The starting design was a 71-residue helical minibinder, modelled with its first two helices lying against loops and a short stretch of strand on its target, the C-glycoside deglycosidase beta subunit of Microbacterium trichothecenolyticum.

Target sequence: MIPDRIIEQGTLRTDGPRAAVEVRLPWYRALPGSCIAGAELTIDGKTAPAESLRWEMNGAEFTFDELRTNIDEWWFPTDSAVLSGDLDIEADAEHEVTVGLTLYIPYIIISDTETLHIDEKNTKTMKAVAA

Starting design: GHLLEPMFEMLLDEGREMESKEEVEEFFKDFEPELDRQMRKQGVSEEVRREIFEELRGMKEEVLKEVFENQ

This is the structural model for those sequences.
């Protein structure tokens, strides 16, 4: 199942006040930044504040406000992105990581007023490595 | 149908990257249940889902024809 591969296993990092994990596109075709509608990062039941989230792809880092209007940077199924947020977690310890993604799929039109959205969550347990 | 033209273009592009009719069949075998699951999560009615899958079946046949039977 594509959703089972959202979180890239073994990629949890922390620098103290922030945590980061690699994520893969759970769909069949690349999407531009403007189609990455939102994300959620939860570790051990604690959710990073939405405004603290950063999305790194293609060598650049974005807020979700910046992604909303970005039609030029694309997330490909073969590439990882990095999702990070304000979460103070212990390095060298096991953590339960849940990532939620909301994606627009603009080429799948349901009706004259609705297109397909992807809402998926993936949970994996892994050790955090000090960044 | 006209509502599904962007999806047909996407599927045609996918089919052109594949080496055989069997790869196209395997793609659709995976794609169809996922599309259905996502539509259900979004609250798309059974009637609309049925209509979309009827169109999708026709699109698969057209992809196979266009990619592997036309030169």
């Amino acid at each position: 199942m594509i959703p089972d591969r959202i979180i890239e296993q073994g990629t949890l990092r922390t620098d103290g006040p922030r945590a980061a994990v690699e994520v893969r596109l759970p769909w069949y075709r690349a999407l531009p930044g403007s189609c990455i509608a939102g994300a959620e990062l939860t570790i051990d039941g604690k959710t990073a504040p939405a405004e603290s989230l950063r999305w790194e792809m293609n060598g650049a880092e974005f807020t979700f406000d910046e992604l909303r209007t970005n039609i030029d940077e694309w997330w490909f199924p073969t590439d990882s992105a990095v999702l990070s947020g304000d979460l103070d977690i212990e390095a060298d310890a096991e953590h339960e990581v849940t990532v939620g993604l909301t994606l627009y799929i603009p080429y799948i039109i349901i009706s004259d007023t609705e297109t397909l959205h992807i809402d998926e969550k993936n949970t994996k347990t892994m050790k955090a490595v000090a960044a | 149908g006209h509502l599904l033209e962007p999806m047909f273009e996407m599927l045609l592009d996918e089919g052109r990257e594949m080496e055989s009719k069997e790869e196209v069949e395997e793609f659709f075998k995976d794609f169809e249940p996922e599309l259905d699951r996502q539509m259900r999560k979004q609250g798309v009615s059974e009637e609309v889902r049925r209509e979309i899958f009827e169109e999708l079946r026709g699109m698969k046949e057209e992809v196979l024809k266009e990619v592997f039977e036309n030169q």

Helix 1 of the binder met target Arg29, Tyr107 and Ile108, while helix 2 ran from target Trp27 and Tyr28 to the segment between Glu114 and Glu120. All complexes, and all effects on binding, were computed rather than measured. Each mutant was compared with the reference, the best design up to that point.

## Isoleucine at position 38

Isoleucine in place of Gln38 seemed to do nothing for predicted binding. This helix 2 position lost its hydrogen bond to target Glu120, kept its contacts with Leu116 and Ile118, and reached Trp27. Added nonpolar contact may have offset the missing bond. The mutation was not retained.

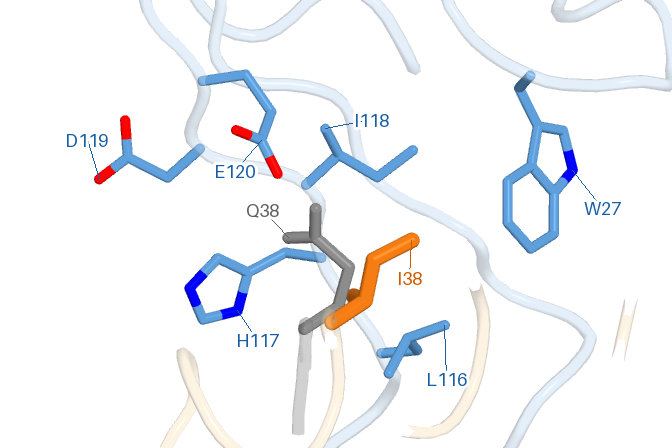
Isoleucine (orange) in place of Gln38 (gray), with target residues in blue, including Trp27, Leu116, Ile118 and Glu120. Only one of the repeated predictions is pictured each time, with dashes for its possible hydrogen bonds; the discussion ignores those that don't recur across predictions.

## Tyrosine at position 41

Introducing tyrosine in place of Lys41 was predicted to lower binding. The lysine, on helix 2, had formed a salt bridge with target Glu120 and a hydrogen bond to the backbone of Asp119. The mutant could not be placed reliably, so the lost charge was only a plausible cause. Lysine stayed.

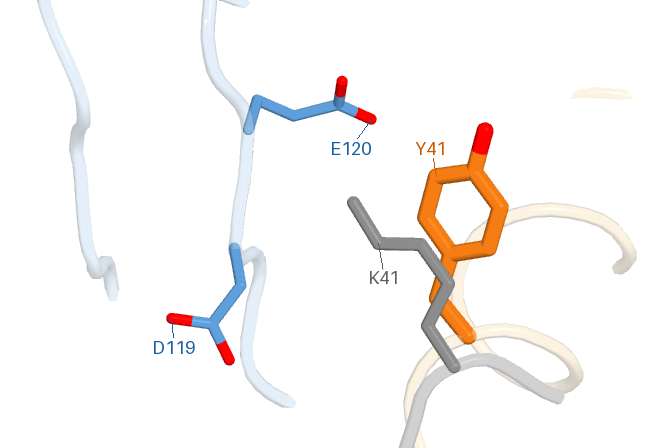
Tyrosine in place of Lys41, beside target Asp119 and Glu120.

## Aspartate at position 14

With aspartate in place of Glu14, recognition of the target was expected to continue essentially unaltered. The shorter acid on helix 1 preserved the salt bridge to target Arg29 and added a hydrogen bond to Tyr28, although binder Asp13 lost its own bridge to that arginine. The starting design remained the reference.

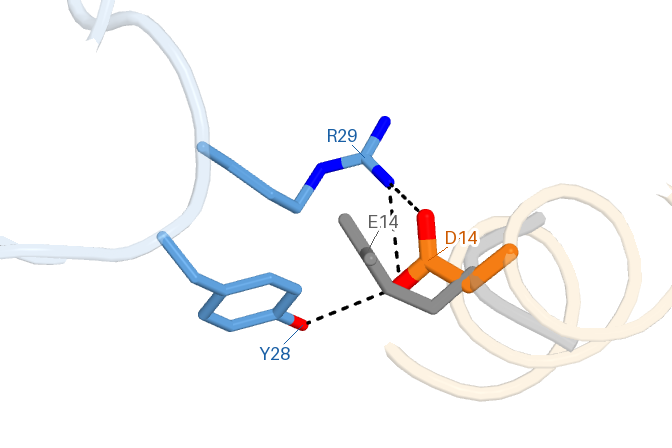
Aspartate in place of Glu14, beside target Tyr28 and Arg29.

## Glutamate at position 21 and alanine at 24

Following the introduction of glutamate in place of Lys21 and alanine in place of Val24, predicted binding was enhanced. Neither helix 2 position touched the target consistently, before or after, so the contacts did not explain the gain, and neither mutation could be credited alone. The double mutant became the reference.

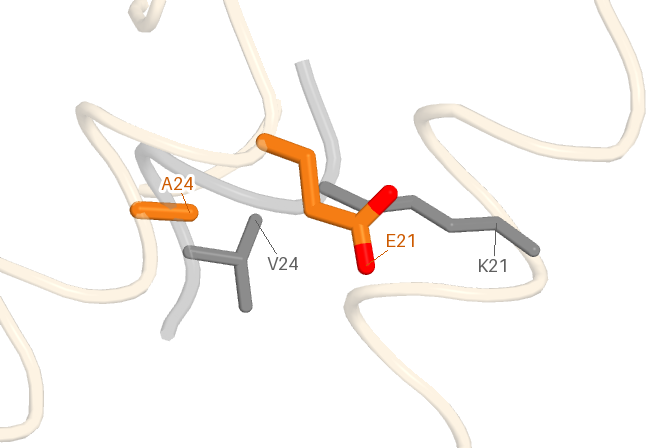
Glutamate in place of Lys21 and alanine in place of Val24, with no target residue near enough to show.

## Leucine at position 10

Leucine in place of Met10 appeared to hurt predicted binding severely. From helix 1, methionine had rested against both Arg29 and Tyr107 of the target, whereas leucine reached only Tyr107. The salt bridge from binder Asp13 to target Arg29 also disappeared, suggesting that disengagement from this arginine contributed to the loss. Methionine was kept.

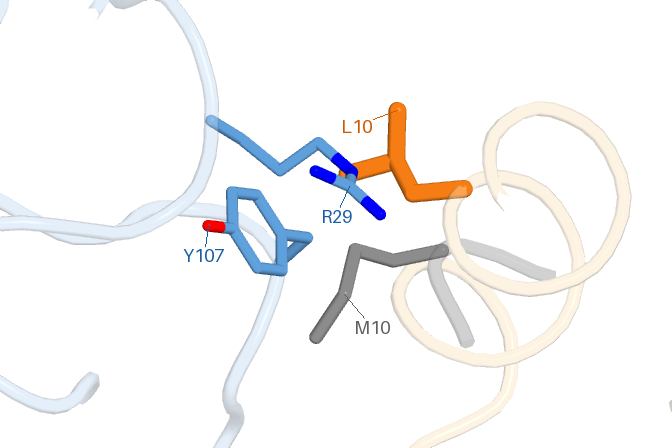
Leucine in place of Met10, beside target Arg29 and Tyr107.

## Tyrosine at position 2

Introducing tyrosine in place of His2 raised computed binding. Histidine, in the binder's N-terminal loop, had made no lasting contact, but tyrosine formed a backbone-to-backbone hydrogen bond with target Ile109. Binder Leu3 now lay against target Ile108, and the backbone bond to target Tyr107 passed from binder Met7 to Leu4. The benefit probably came from this strand-like pairing with the target loop. The mutation was carried forward.

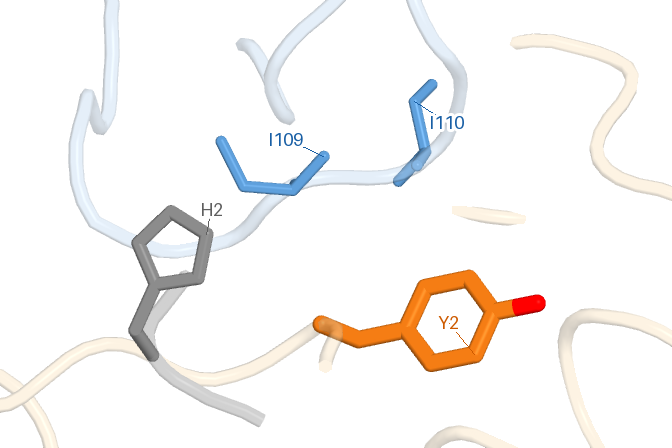
Tyrosine in place of His2, near target Ile109 and Ile110, with the previous binder superimposed on the new pose.

## Leucine at position 39

With leucine in place of Met39, modelled recognition continued much as before. In the reference, this helix 2 methionine only grazed target Leu116. Leucine made fuller contact, but the exchange of one nonpolar side chain for another brought no clear advantage and was not adopted.

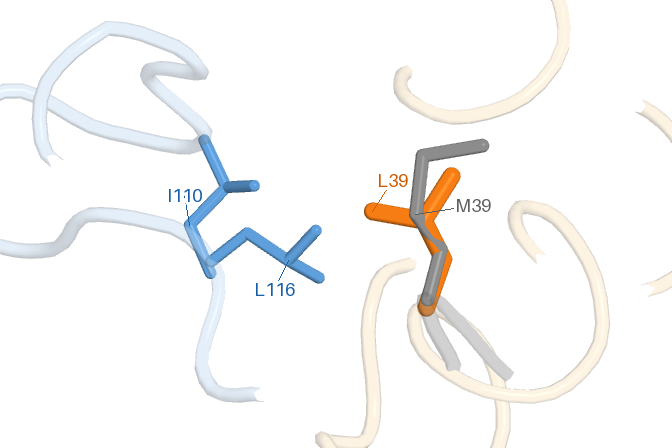
Leucine in place of Met39, near target Ile110 and Leu116.

## Glutamine at position 4 and aspartate at 7

After glutamine was put in place of Leu4 and aspartate in place of Met7, predicted binding was greatly reduced. The loop leucine had contacted target Tyr107 and Ile109, and the helix 1 methionine target Tyr107 and Ile108. A charge against this nonpolar patch could be costly, but the mutant's placement was uncertain and the pair alone could not apportion blame. It was discarded.

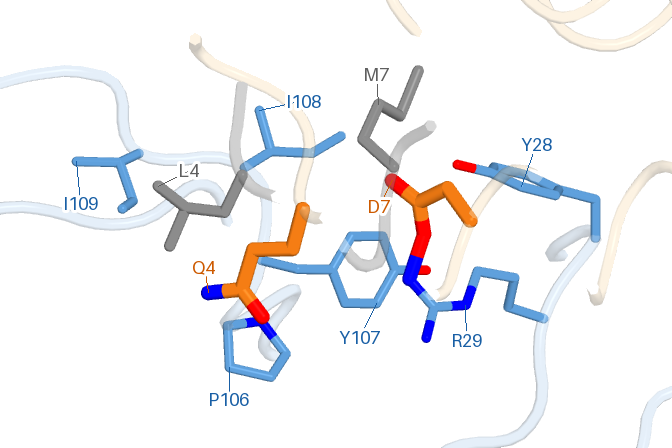
Glutamine in place of Leu4 and aspartate in place of Met7, with target Tyr28, Arg29 and Pro106 to Ile109.

## Glutamine alone at position 4

Glutamine in place of Leu4, on its own, seemed to help predicted binding. It kept the backbone hydrogen bond to target Tyr107 and the packing against Tyr107 and Ile109, so the contacts offered no explanation. The result did implicate aspartate at binder position 7 in the preceding loss. This mutant became the reference.

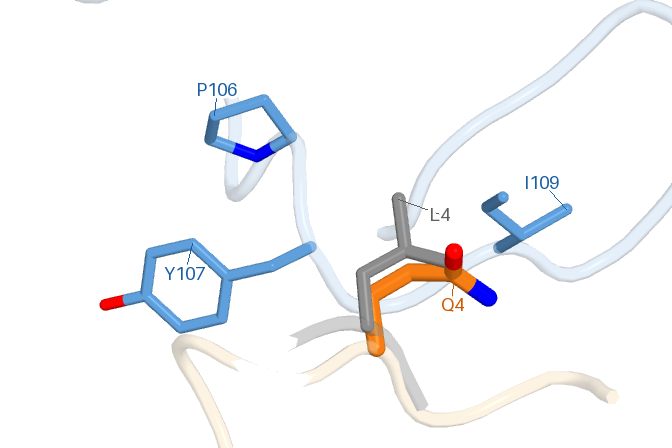
Glutamine in place of Leu4, beside target Pro106, Tyr107 and Ile109.

## Valine at position 10 and methionine at 34

Introducing valine in place of Met10 and methionine in place of Glu34 left predicted binding intact. Valine exchanged target Trp27 for Tyr107 while holding Tyr28 and, unlike the earlier leucine, Arg29. On helix 2, methionine removed a negative charge near target Glu120 but made only glancing contacts. Opposing effects may have cancelled, and neither mutation was kept.

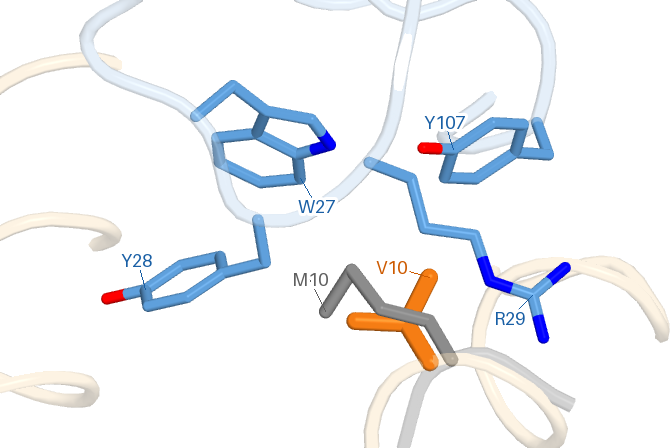
Valine in place of Met10, among target Trp27, Tyr28, Arg29 and Tyr107.

## Lysine at position 35

With lysine in place of Leu35, recognition was predicted to deteriorate sharply. The helix 2 leucine had touched target Met1. Lysine formed a salt bridge with target Glu120, bonded to the Pro26 backbone and lay against Trp27, Tyr28 and Ile118, but the binder sat differently. Accommodating a charge among nonpolar groups may have cost more than the new bonds returned. Leucine was retained.

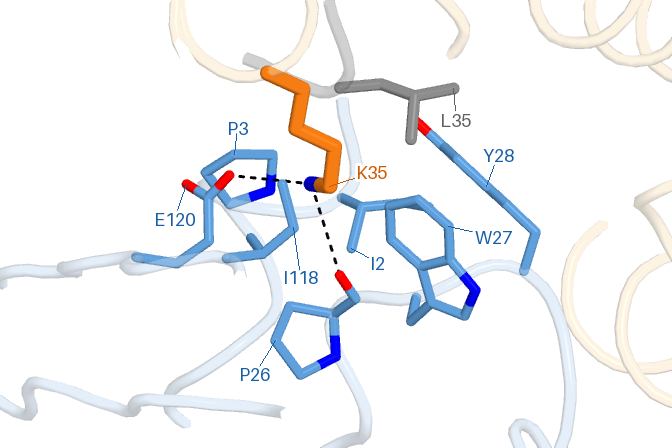
Lysine in place of Leu35, near target Pro26, Trp27, Tyr28, Ile118 and Glu120, with the previous binder superimposed on the new pose.

## Phenylalanine at position 64

Following the introduction of phenylalanine in place of Leu64, computed binding was about the same. Neither side chain on helix 3 engaged the target steadily, which was consistent with the neutral result, although some polar contacts shifted elsewhere. The reference stood.

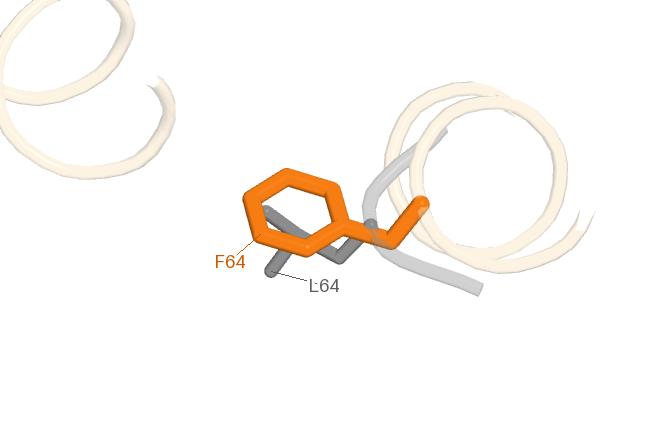
Phenylalanine in place of Leu64, with no target residue near enough to show.

## Isoleucine at position 4

Isoleucine in place of Gln4 seemed to hurt predicted binding. The backbone bond to target Tyr107 survived, as did packing against Tyr107 and Ile109, leaving the loss unexplained by these contacts. Glutamine had now outperformed both leucine and isoleucine, perhaps because a polar tip suited this loop position, and it was kept.

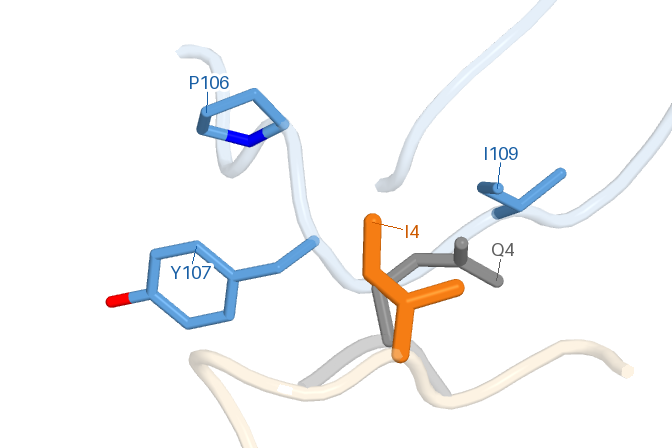
Isoleucine in place of Gln4, beside target Pro106, Tyr107 and Ile109.

## Isoleucine at position 42

Introducing isoleucine in place of Gln42 lowered modelled binding. Both residues, late in helix 2, lay against target Leu116 and His117, but only the glutamine amide could hydrogen-bond to the backbone of Thr115 and His117. Losing those bonds was the likely cause, and the mutant was set aside.

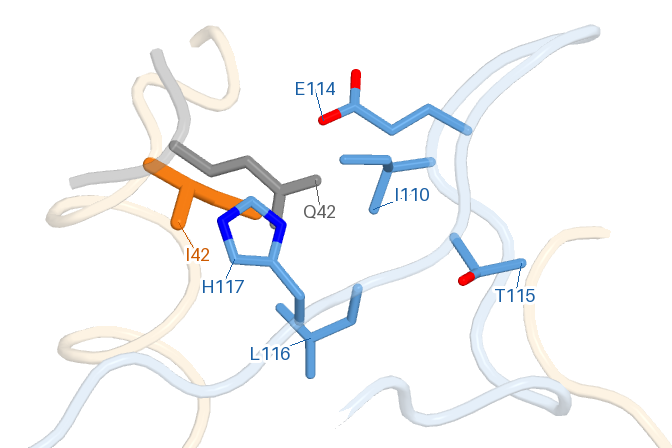
Isoleucine in place of Gln42, near target Ile110 and Glu114 to His117.

## The resulting design

The best design carried tyrosine in place of His2, glutamine in place of Leu4, glutamate in place of Lys21 and alanine in place of Val24. Its complex was modelled with confidence, and its predicted binding was far better than that of the starting design.

Final design: GYLQEPMFEMLLDEGREMESEEEAEEFFKDFEPELDRQMRKQGVSEEVRREIFEELRGMKEEVLKEVFENQ

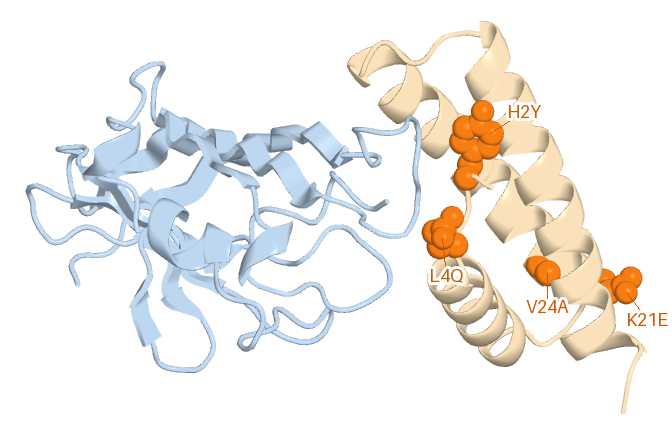
The final complex, with the target pale blue, the binder pale orange and the mutated side chains as orange spheres.

The predictions favored a binder whose N-terminal backbone paired with target Tyr107 and Ile109, with tyrosine at position 2 and glutamine at 4. They also favored nonpolar side chains at binder positions 7, 10 and 35, with position 10 reaching target Arg29. Binder Phe27 and Phe31 covered target Tyr28 but were never varied. Along the target segment from Thr115 to Glu120, the preference was for side chains able to bond to the backbone, as binder Lys41 and Gln42 did, while binder positions 38 and 39 tolerated isoleucine and leucine, respectively. The predictions weighed against aspartate at binder position 7, lysine at 35, leucine at 10, tyrosine at 41, and isoleucine at 4 or 42.